Side-chain swaps in a minibinder against a Glutamicibacter MepB family protein

The target was a MepB family protein from Glutamicibacter: MQYAGLRRYLAQRGLPAESIETLELEEQGSDYGAALLRVGQQRWRVRIGRVTATKPGAFVAVWQRGADGQTRPFHDGPELEDLLVFVNEGPHSGVFHFTAQQQVELGIVRSHAQAGKRGFRLYPPWCHELNAQAKRTQRRQAPCFTEL

The starting minibinder was: MTREEEYKESRKLLKEAIKDMEKETDVPEKDVKTFEELFEEGFEESKKNNLSYEEAKEKVAQKGLKFAEEKGYLDEIFEVLLEIFD

Modelled complex:
């Protein structure tokens, strides 16, 4: 499971599976498959979204520890990795690939203008009958989504 | 919406989030009940101290985060906080 969606995504982008190097396993809970990877010349932070029967979409935890040991959102900046969140729900599979800029625009990371998040919900295009707020979130996330 | 209405809505969302935690996580029922008690205590203290709703959110969140850190439920509590306050 850990690399199946990633290999499919790389294939769609014309990249070989050998491009993947695991740099670090991250602290977030094991259900999120947290890792930092090198893929070619890029660094990607990878997660698996958590799906449950009681809510539409998926939840993902994305946080780091500061020097004081406290949890914090990731911060914008030139070294921010792209964030990839894989989501599987029944017959549906996909990945959200957020560039550093998209993480800023979507409020995922801390910036001058916003505090950032330690976790958030993802709404793949196969989610229907969403309330107004979730529909807006789905629309804003759609450019980052690739069906697998 | 008045401050009183905001507190009432957040307490309603808390009940929903606690039910979700019970159904969707491996957090033991006693610890789920402790989270509920901590959050409700935080709302009551904030209301007693006449805090704004934004100030209350931070105070309530910190009570839950402290317990979650001690017990190892950080990811679970971040999902709950999102449900209550997002």
């Amino acid at each position: 499971m850990q690399y199946a969606g990633l290999r499919r995504y790389l294939a769609q982008r014309g990249l070989p599976a050998e491009s993947i190097e695991t740099l670090e396993l991250e602290e977030q809970g094991s259900d999120y498959g947290a890792a930092l990877l090198r893929v070619g010349q890029q660094r990607w932070r990878v997660r698996i979204g958590r799906v449950t029967a009681t809510k539409p979409g998926a939840f993902v935890a994305v946080w780091q520890r500061g020097a004081d040991g406290q949890t914090r959102p990731f911060h914008d900046g030139p070294e921010l990795e792209d964030l990839l969140v894989f989501v599987n729900e029944g017959p549906h599979s996909g990945v959200f690939h957020f560039t550093a800029q998209q993480q800023v625009e979507l409020g995922i990371v801390r910036s001058h203008a916003q505090a950032g998040k330690r976790g958030f919900r993802l709404y793949p295009p196969w989610c229907h009958e969403l309330n107004a707020q979730a529909k807006r979130t789905q629309r804003r996330q759609a450019p980052c989504f690739t069906e697998l | 919406m008045t401050r009183e209405e905001e507190y009432k809505e957040s307490r309603k969302l808390l009940k929903e989030a606690i039910k979700d935690m019970e159904k969707e996580t491996d957090v033991p029922e006693k610890d789920v009940k402790t989270f509920e008690e901590l959050f409700e205590e935080g709302f009551e203290e904030s209301k007693k101290n006449n805090l704004s709703y934004e100030e209350a959110k931070e105070k309530v969140a910190q009570k839950g985060l402290k317990f979650a850190e001690e017990k190892g439920y950080l990811d679970e509590i971040f999902e709950v906080l999102l449900e209550i306050f997002d």

All structures and changes in binding described here were predicted by computer, not measured.

1. The first mutant was E24D+E83D. Binder E24 touched target T52 and hydrogen-bonded to T54, while E83 paired with target K55. In silico it far outperformed the starting design and became the current lead. D24 hydrogen-bonded to the target's A53 and T54 backbone and paired with K55, and D83 bridged target K55 and R121. Shorter acids may fit this region better, though neither swap was tested alone.

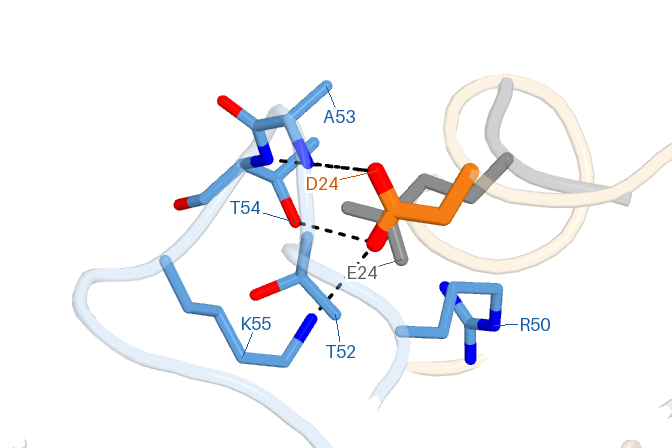
E24D beside target R50 and T52 through K55, with the old side chain gray, the new one orange and target residues blue. Dashes in these pictures mark polar contacts in a single prediction; the text goes by what most predictions agree on, which may be fewer bonds.

2. E69L+L74T replaced a salt bridge to target R65 and a leucine resting on target W63. This mutant badly underperformed the current lead. The binder shifted: L69 lay against W63 and R65, T74 only grazed target G29, and binder D20 and K23 left target T54. Losing both a charge pair and a hydrophobic contact probably loosened the register.

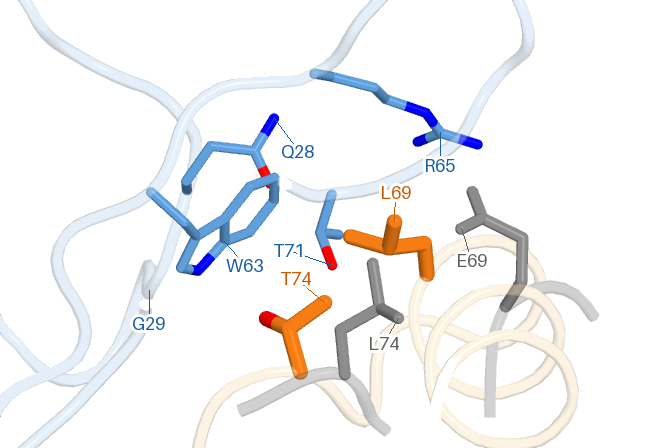
E69L+L74T with target Q28, G29, W63, R65 and T71.

3. E69L+L74F changed the same partners of target R65 and W63, this time with an aromatic at 74. It underperformed in silico. In a shifted pose, F74 sat on target G29 and S30 while L69 took W63. Keeping 74 hydrophobic was apparently insufficient, and the missing salt bridge was a plausible shared cost.

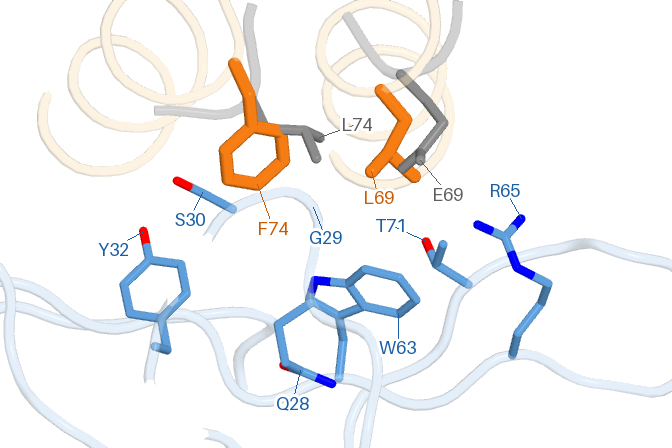
E69L+L74F in overlay, near target G29, S30, W63 and R65.

4. In D24L+D75Y+E76Q+E79W, four acids were replaced. D24 had held the target's A53 to K55 loop, D75 had hydrogen-bonded to target W63, E79 had bridged target R50 and R121, and E76 had no steady partner. The mutant underperformed by a wide margin, and no reliable binding pose emerged. Stripping so much negative charge opposite a basic surface was a likely cause.

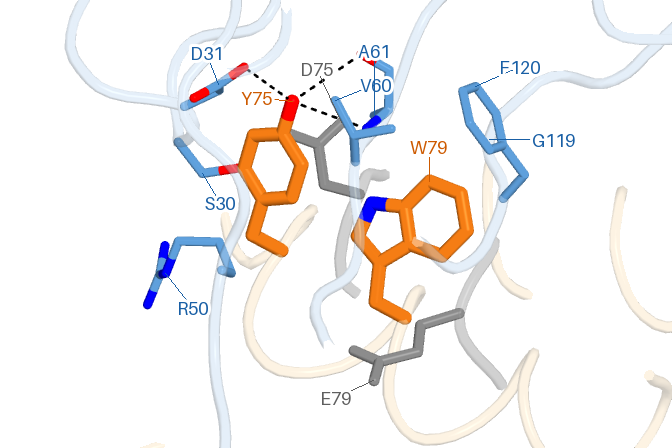
D75Y+E79W near target S30, D31, R50, A61 and F120.

5. Next came D20E+D75I+E79S+L82Y. On the target, D20 had contacted T54 and K55, D75 had met A61 and W63, E79 had paired with R50 and R121, and L82 had covered F59 and F120. It strongly underperformed the current lead. All four new residues found contacts, but I75 could not hydrogen-bond to W63, and the salt bridges from 20 and 79 vanished. The new packing presumably did not repay those polar losses.

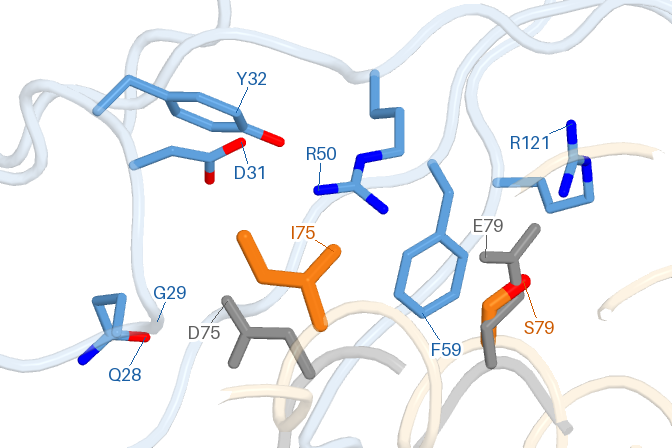
D75I+E79S near target G29, Y32, R50, F59 and R121.

6. K23L+D75N+E76R+E79D altered K23 on target T54, D75 on target A61 and W63, the unengaged E76, and E79 between target R50 and R121. Heavy underperformance followed in silico. The binder could not be placed with confidence, perhaps because it now offered less negative charge, plus an arginine, to the target's arginines.

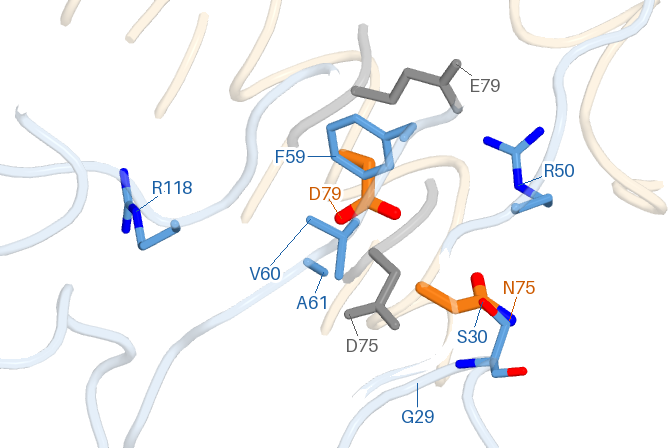
E79D+D75N in overlay, near target R50, F59, A61 and R118.

7. E69D+E79M changed the acids paired with target R65 and with target R50 and R121, respectively. The pair outperformed the current lead and was carried forward. D69 kept its salt bridge, M79 settled against target T52 and F59, and binder E76 picked up R50. Methionine may suit the F59 ring when a neighbouring acid takes over the charge pairing.

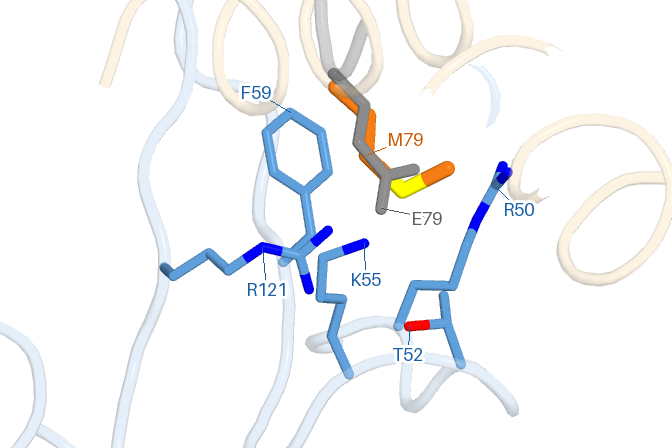
E79M with target R50, T52, K55, F59 and R121.

8. P28T+E58Q involved a binder loop proline and a helix 3 glutamate, neither in steady contact with the target. In silico, this mutant underperformed severely. The new residues were equally unengaged, and binder M79 lost target T52. The contacts did little to explain such a drop.

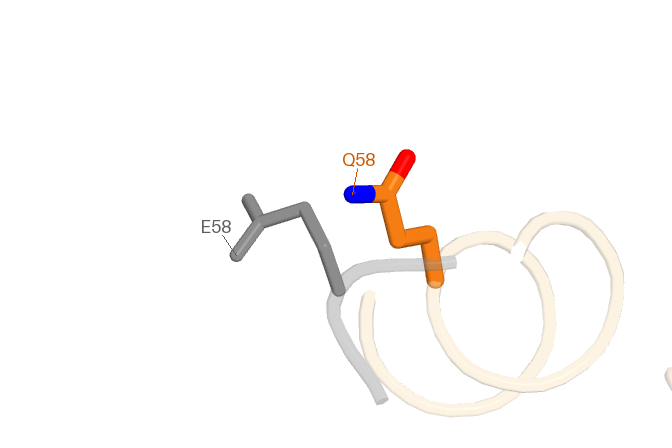
E58Q, with no target residue near enough to draw.

9. A61L+L65E swapped two binder helix 3 residues that lacked stable target partners. It underperformed the current lead. Yet E65 hydrogen-bonded to target T71 and paired with R118, which L61 brushed. Binder L74 came off T71, a possible cost, but the contacts gave no clear explanation.

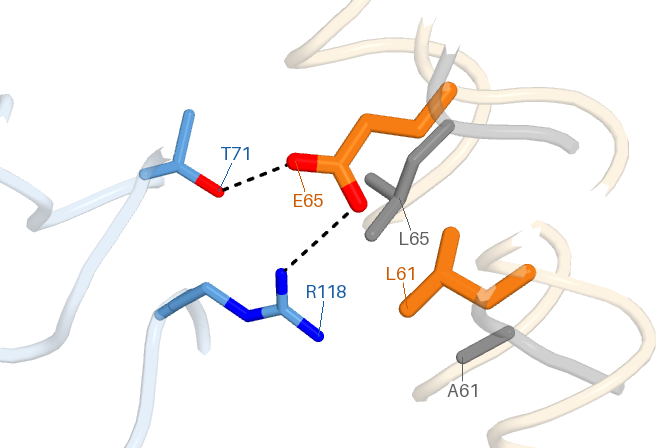
A61L+L65E with target T71 and R118.

10. D20E+D83A lengthened the acid on target T54 and K55 and removed the one bridging target K55 and R121. The result underperformed in silico. E20 kept the old contacts, whereas A83 made none and binder M79 and L82 lost some packing. That made the missing acid at 83 the likelier cause.

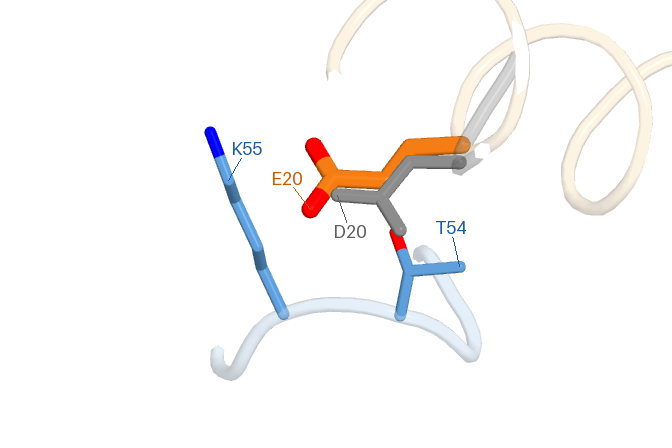
D20E with target T54 and K55.

11. D20E+D24M+L74Y+F78L changed two acids on the target's T54 loop and two hydrophobic residues on its W63 and T71. It greatly underperformed the current lead. The pose moved, E20 and M24 largely let go of the loop, and L78 lay on target F59 and R118, away from W63. A new hydrogen bond from Y74 to T71 was seemingly poor compensation.

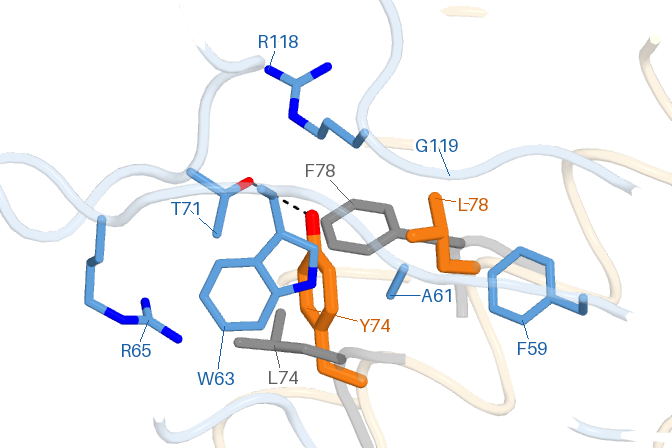
F78L+L74Y near target F59, W63, T71 and R118.

12. D69N+L74S+D75M+F78M replaced the partner of target R65 and three residues contacting target W63. This one underperformed drastically, with no dependable pose predicted. Dismantling the salt bridge, hydrogen bond and packing together probably left that patch without an anchor.

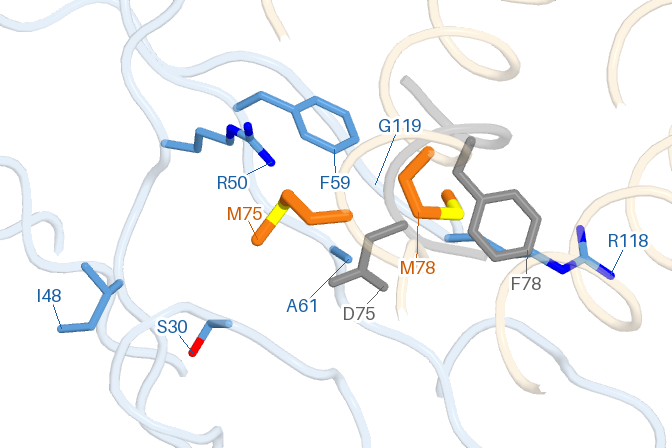
D75M+F78M near target S30, R50, F59, A61 and R118.

13. For F78R+M79P, the outgoing F78 had touched target W63, T71 and R118, and M79 had touched target T52 and F59. The mutant far underperformed in silico, and its placement was uncertain. Arginine may have been repelled by R118, and proline likely disturbed binder helix 4.

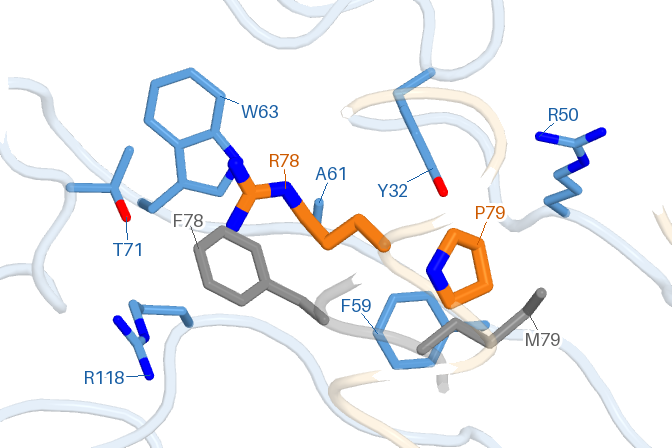
F78R+M79P near target F59, W63, T71 and R118.

14. Among the old residues in E9Q+L65E+I77A+L82A, only L82 consistently touched the target, at F59, F120 and R121. The combination outperformed the current lead and replaced it. E65 met target Q70 and hydrogen-bonded to the backbone and side chain of T71, A82 kept only F59, and binder E58 paired with target R118. The T71 bonds may have helped, but L65E had also appeared in mutant 9, so context evidently mattered.

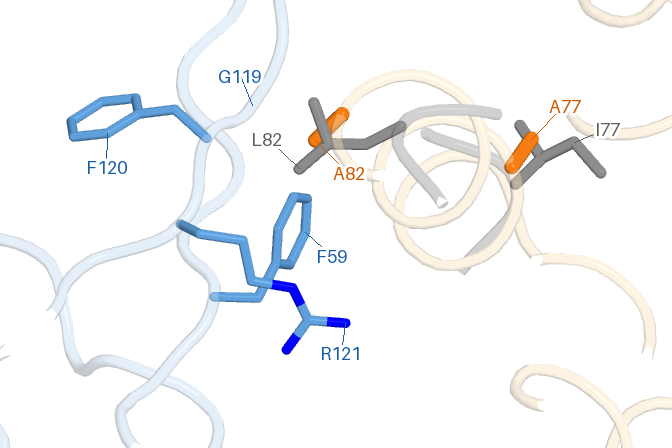
L82A+I77A with target F59, G119, F120 and R121.

15. L74Q+M79Y exchanged the leucine on target W63 and T71 and the methionine on target R50, T52, F59 and R121. In silico it underperformed by a long way. Q74 made only glancing contacts. Y79 hydrogen-bonded to target K55, but binder E76 and D83 lost their arginine salt bridges. Glutamine was probably too polar for W63, and tyrosine perhaps too bulky.

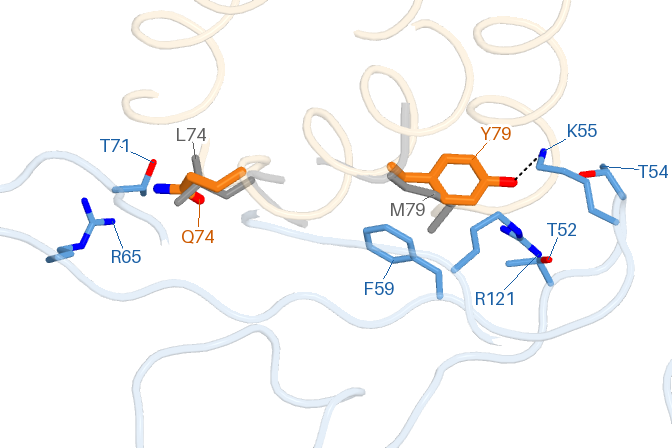
M79Y+L74Q near target T52, K55, F59, R65 and T71.

16. D24G+M79E removed the side chain bonded to target A53 and T54 and replaced the methionine lying among target R50, T52, F59 and R121. It roughly matched the current lead, which stayed in place. G24 scarcely reached T54, while E79 regained salt bridges to both arginines. A loss and a gain may have cancelled, or both may have been small.

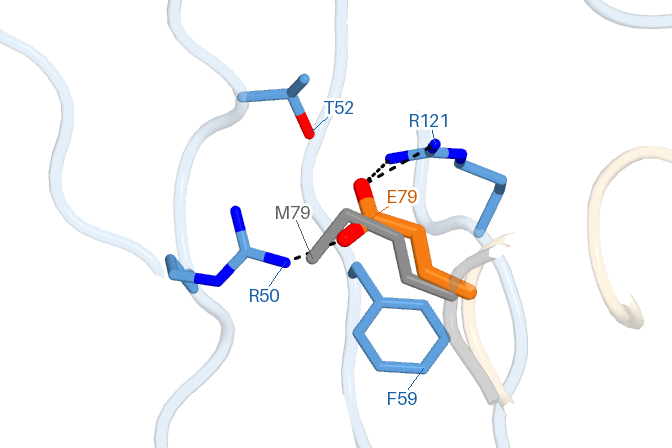
M79E with target R50, T52, F59 and R121.

17. A61L+L81I changed binder A61, which grazed target R118, and L81, which had no regular contact. This mutant outperformed in silico and became the current lead. L61 rested against R118, I81 remained unengaged, and binder E65, M79 and A82 each shed some packing. Leucine against the arginine's aliphatic stem was a plausible benefit, although mutant 9 also carried it and an internal effect of I81 could not be excluded.

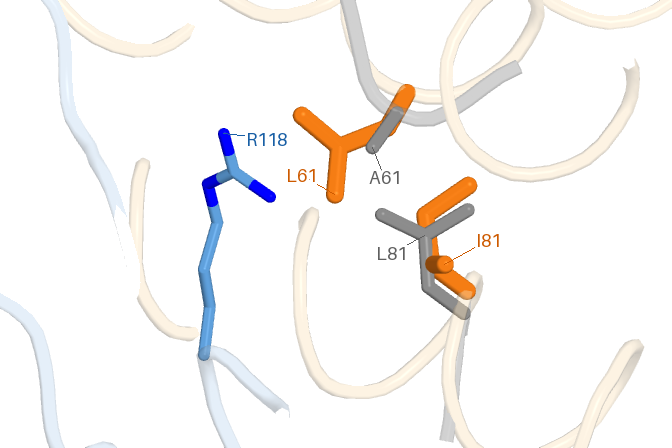
A61L+L81I with target R118.

18. E65L+E76W replaced the glutamates hydrogen-bonded to target T71 and paired with target R50. It underperformed the current lead sharply. L65 lay on target R118 instead, W76 found no lasting partner, and binder D20 and K23 slipped off target T54. Hydrophobic bulk apparently could not substitute for those polar contacts.

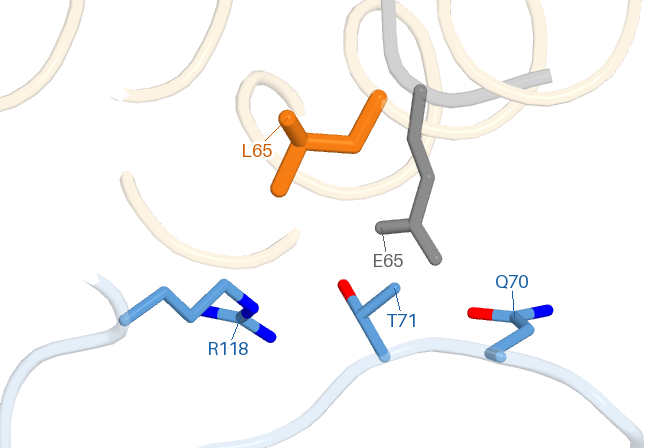
E65L with target Q70, T71 and R118.

The best design was mutant 17, which far outperformed the start in silico and carried E9Q+E24D+A61L+L65E+E69D+I77A+E79M+L81I+L82A+E83D.

Its sequence was: MTREEEYKQSRKLLKEAIKDMEKDTDVPEKDVKTFEELFEEGFEESKKNNLSYEEAKEKVLQKGEKFADEKGYLDEAFMVIADIFD

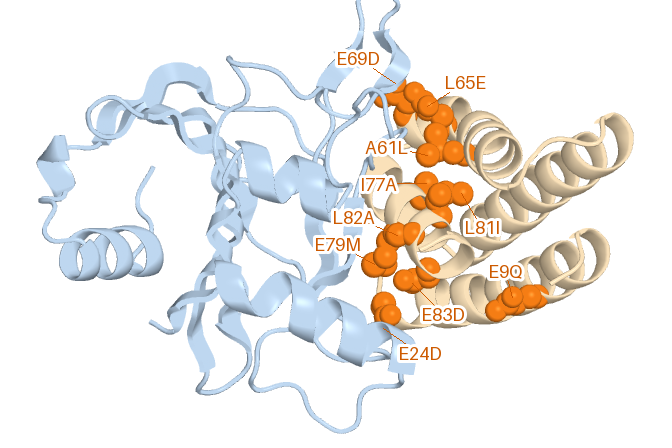
The final complex, with the target pale blue, the binder pale orange and side chains changed from the start as orange spheres.

Overall, the predictions favored a hydrophobic centre on binder helix 4, ringed by acids. L74 and F78 covered target W63 and T71, with D75 hydrogen-bonded to W63. Position 79 lay on target F59 and accepted methionine or glutamate, and L61 on helix 3 leaned on target R118. Binder D20, E58, D69, E76 and D83 paired with target K55, R118, R65, R50 and R121, respectively. Binder D24 and E65 added hydrogen bonds to the target backbone around T54 and at T71, although glycine at 24 was tolerated alongside E79. Alanine sufficed at binder position 82.

The predictions disfavored removing several acids at once, losing the charge at binder positions 69, 75 or 83, making 74 polar or aromatic, replacing F78, and putting proline or an aromatic at 79. Every mutant combined swaps, so these preferences were patterns across combinations, and no single residue's effect was isolated.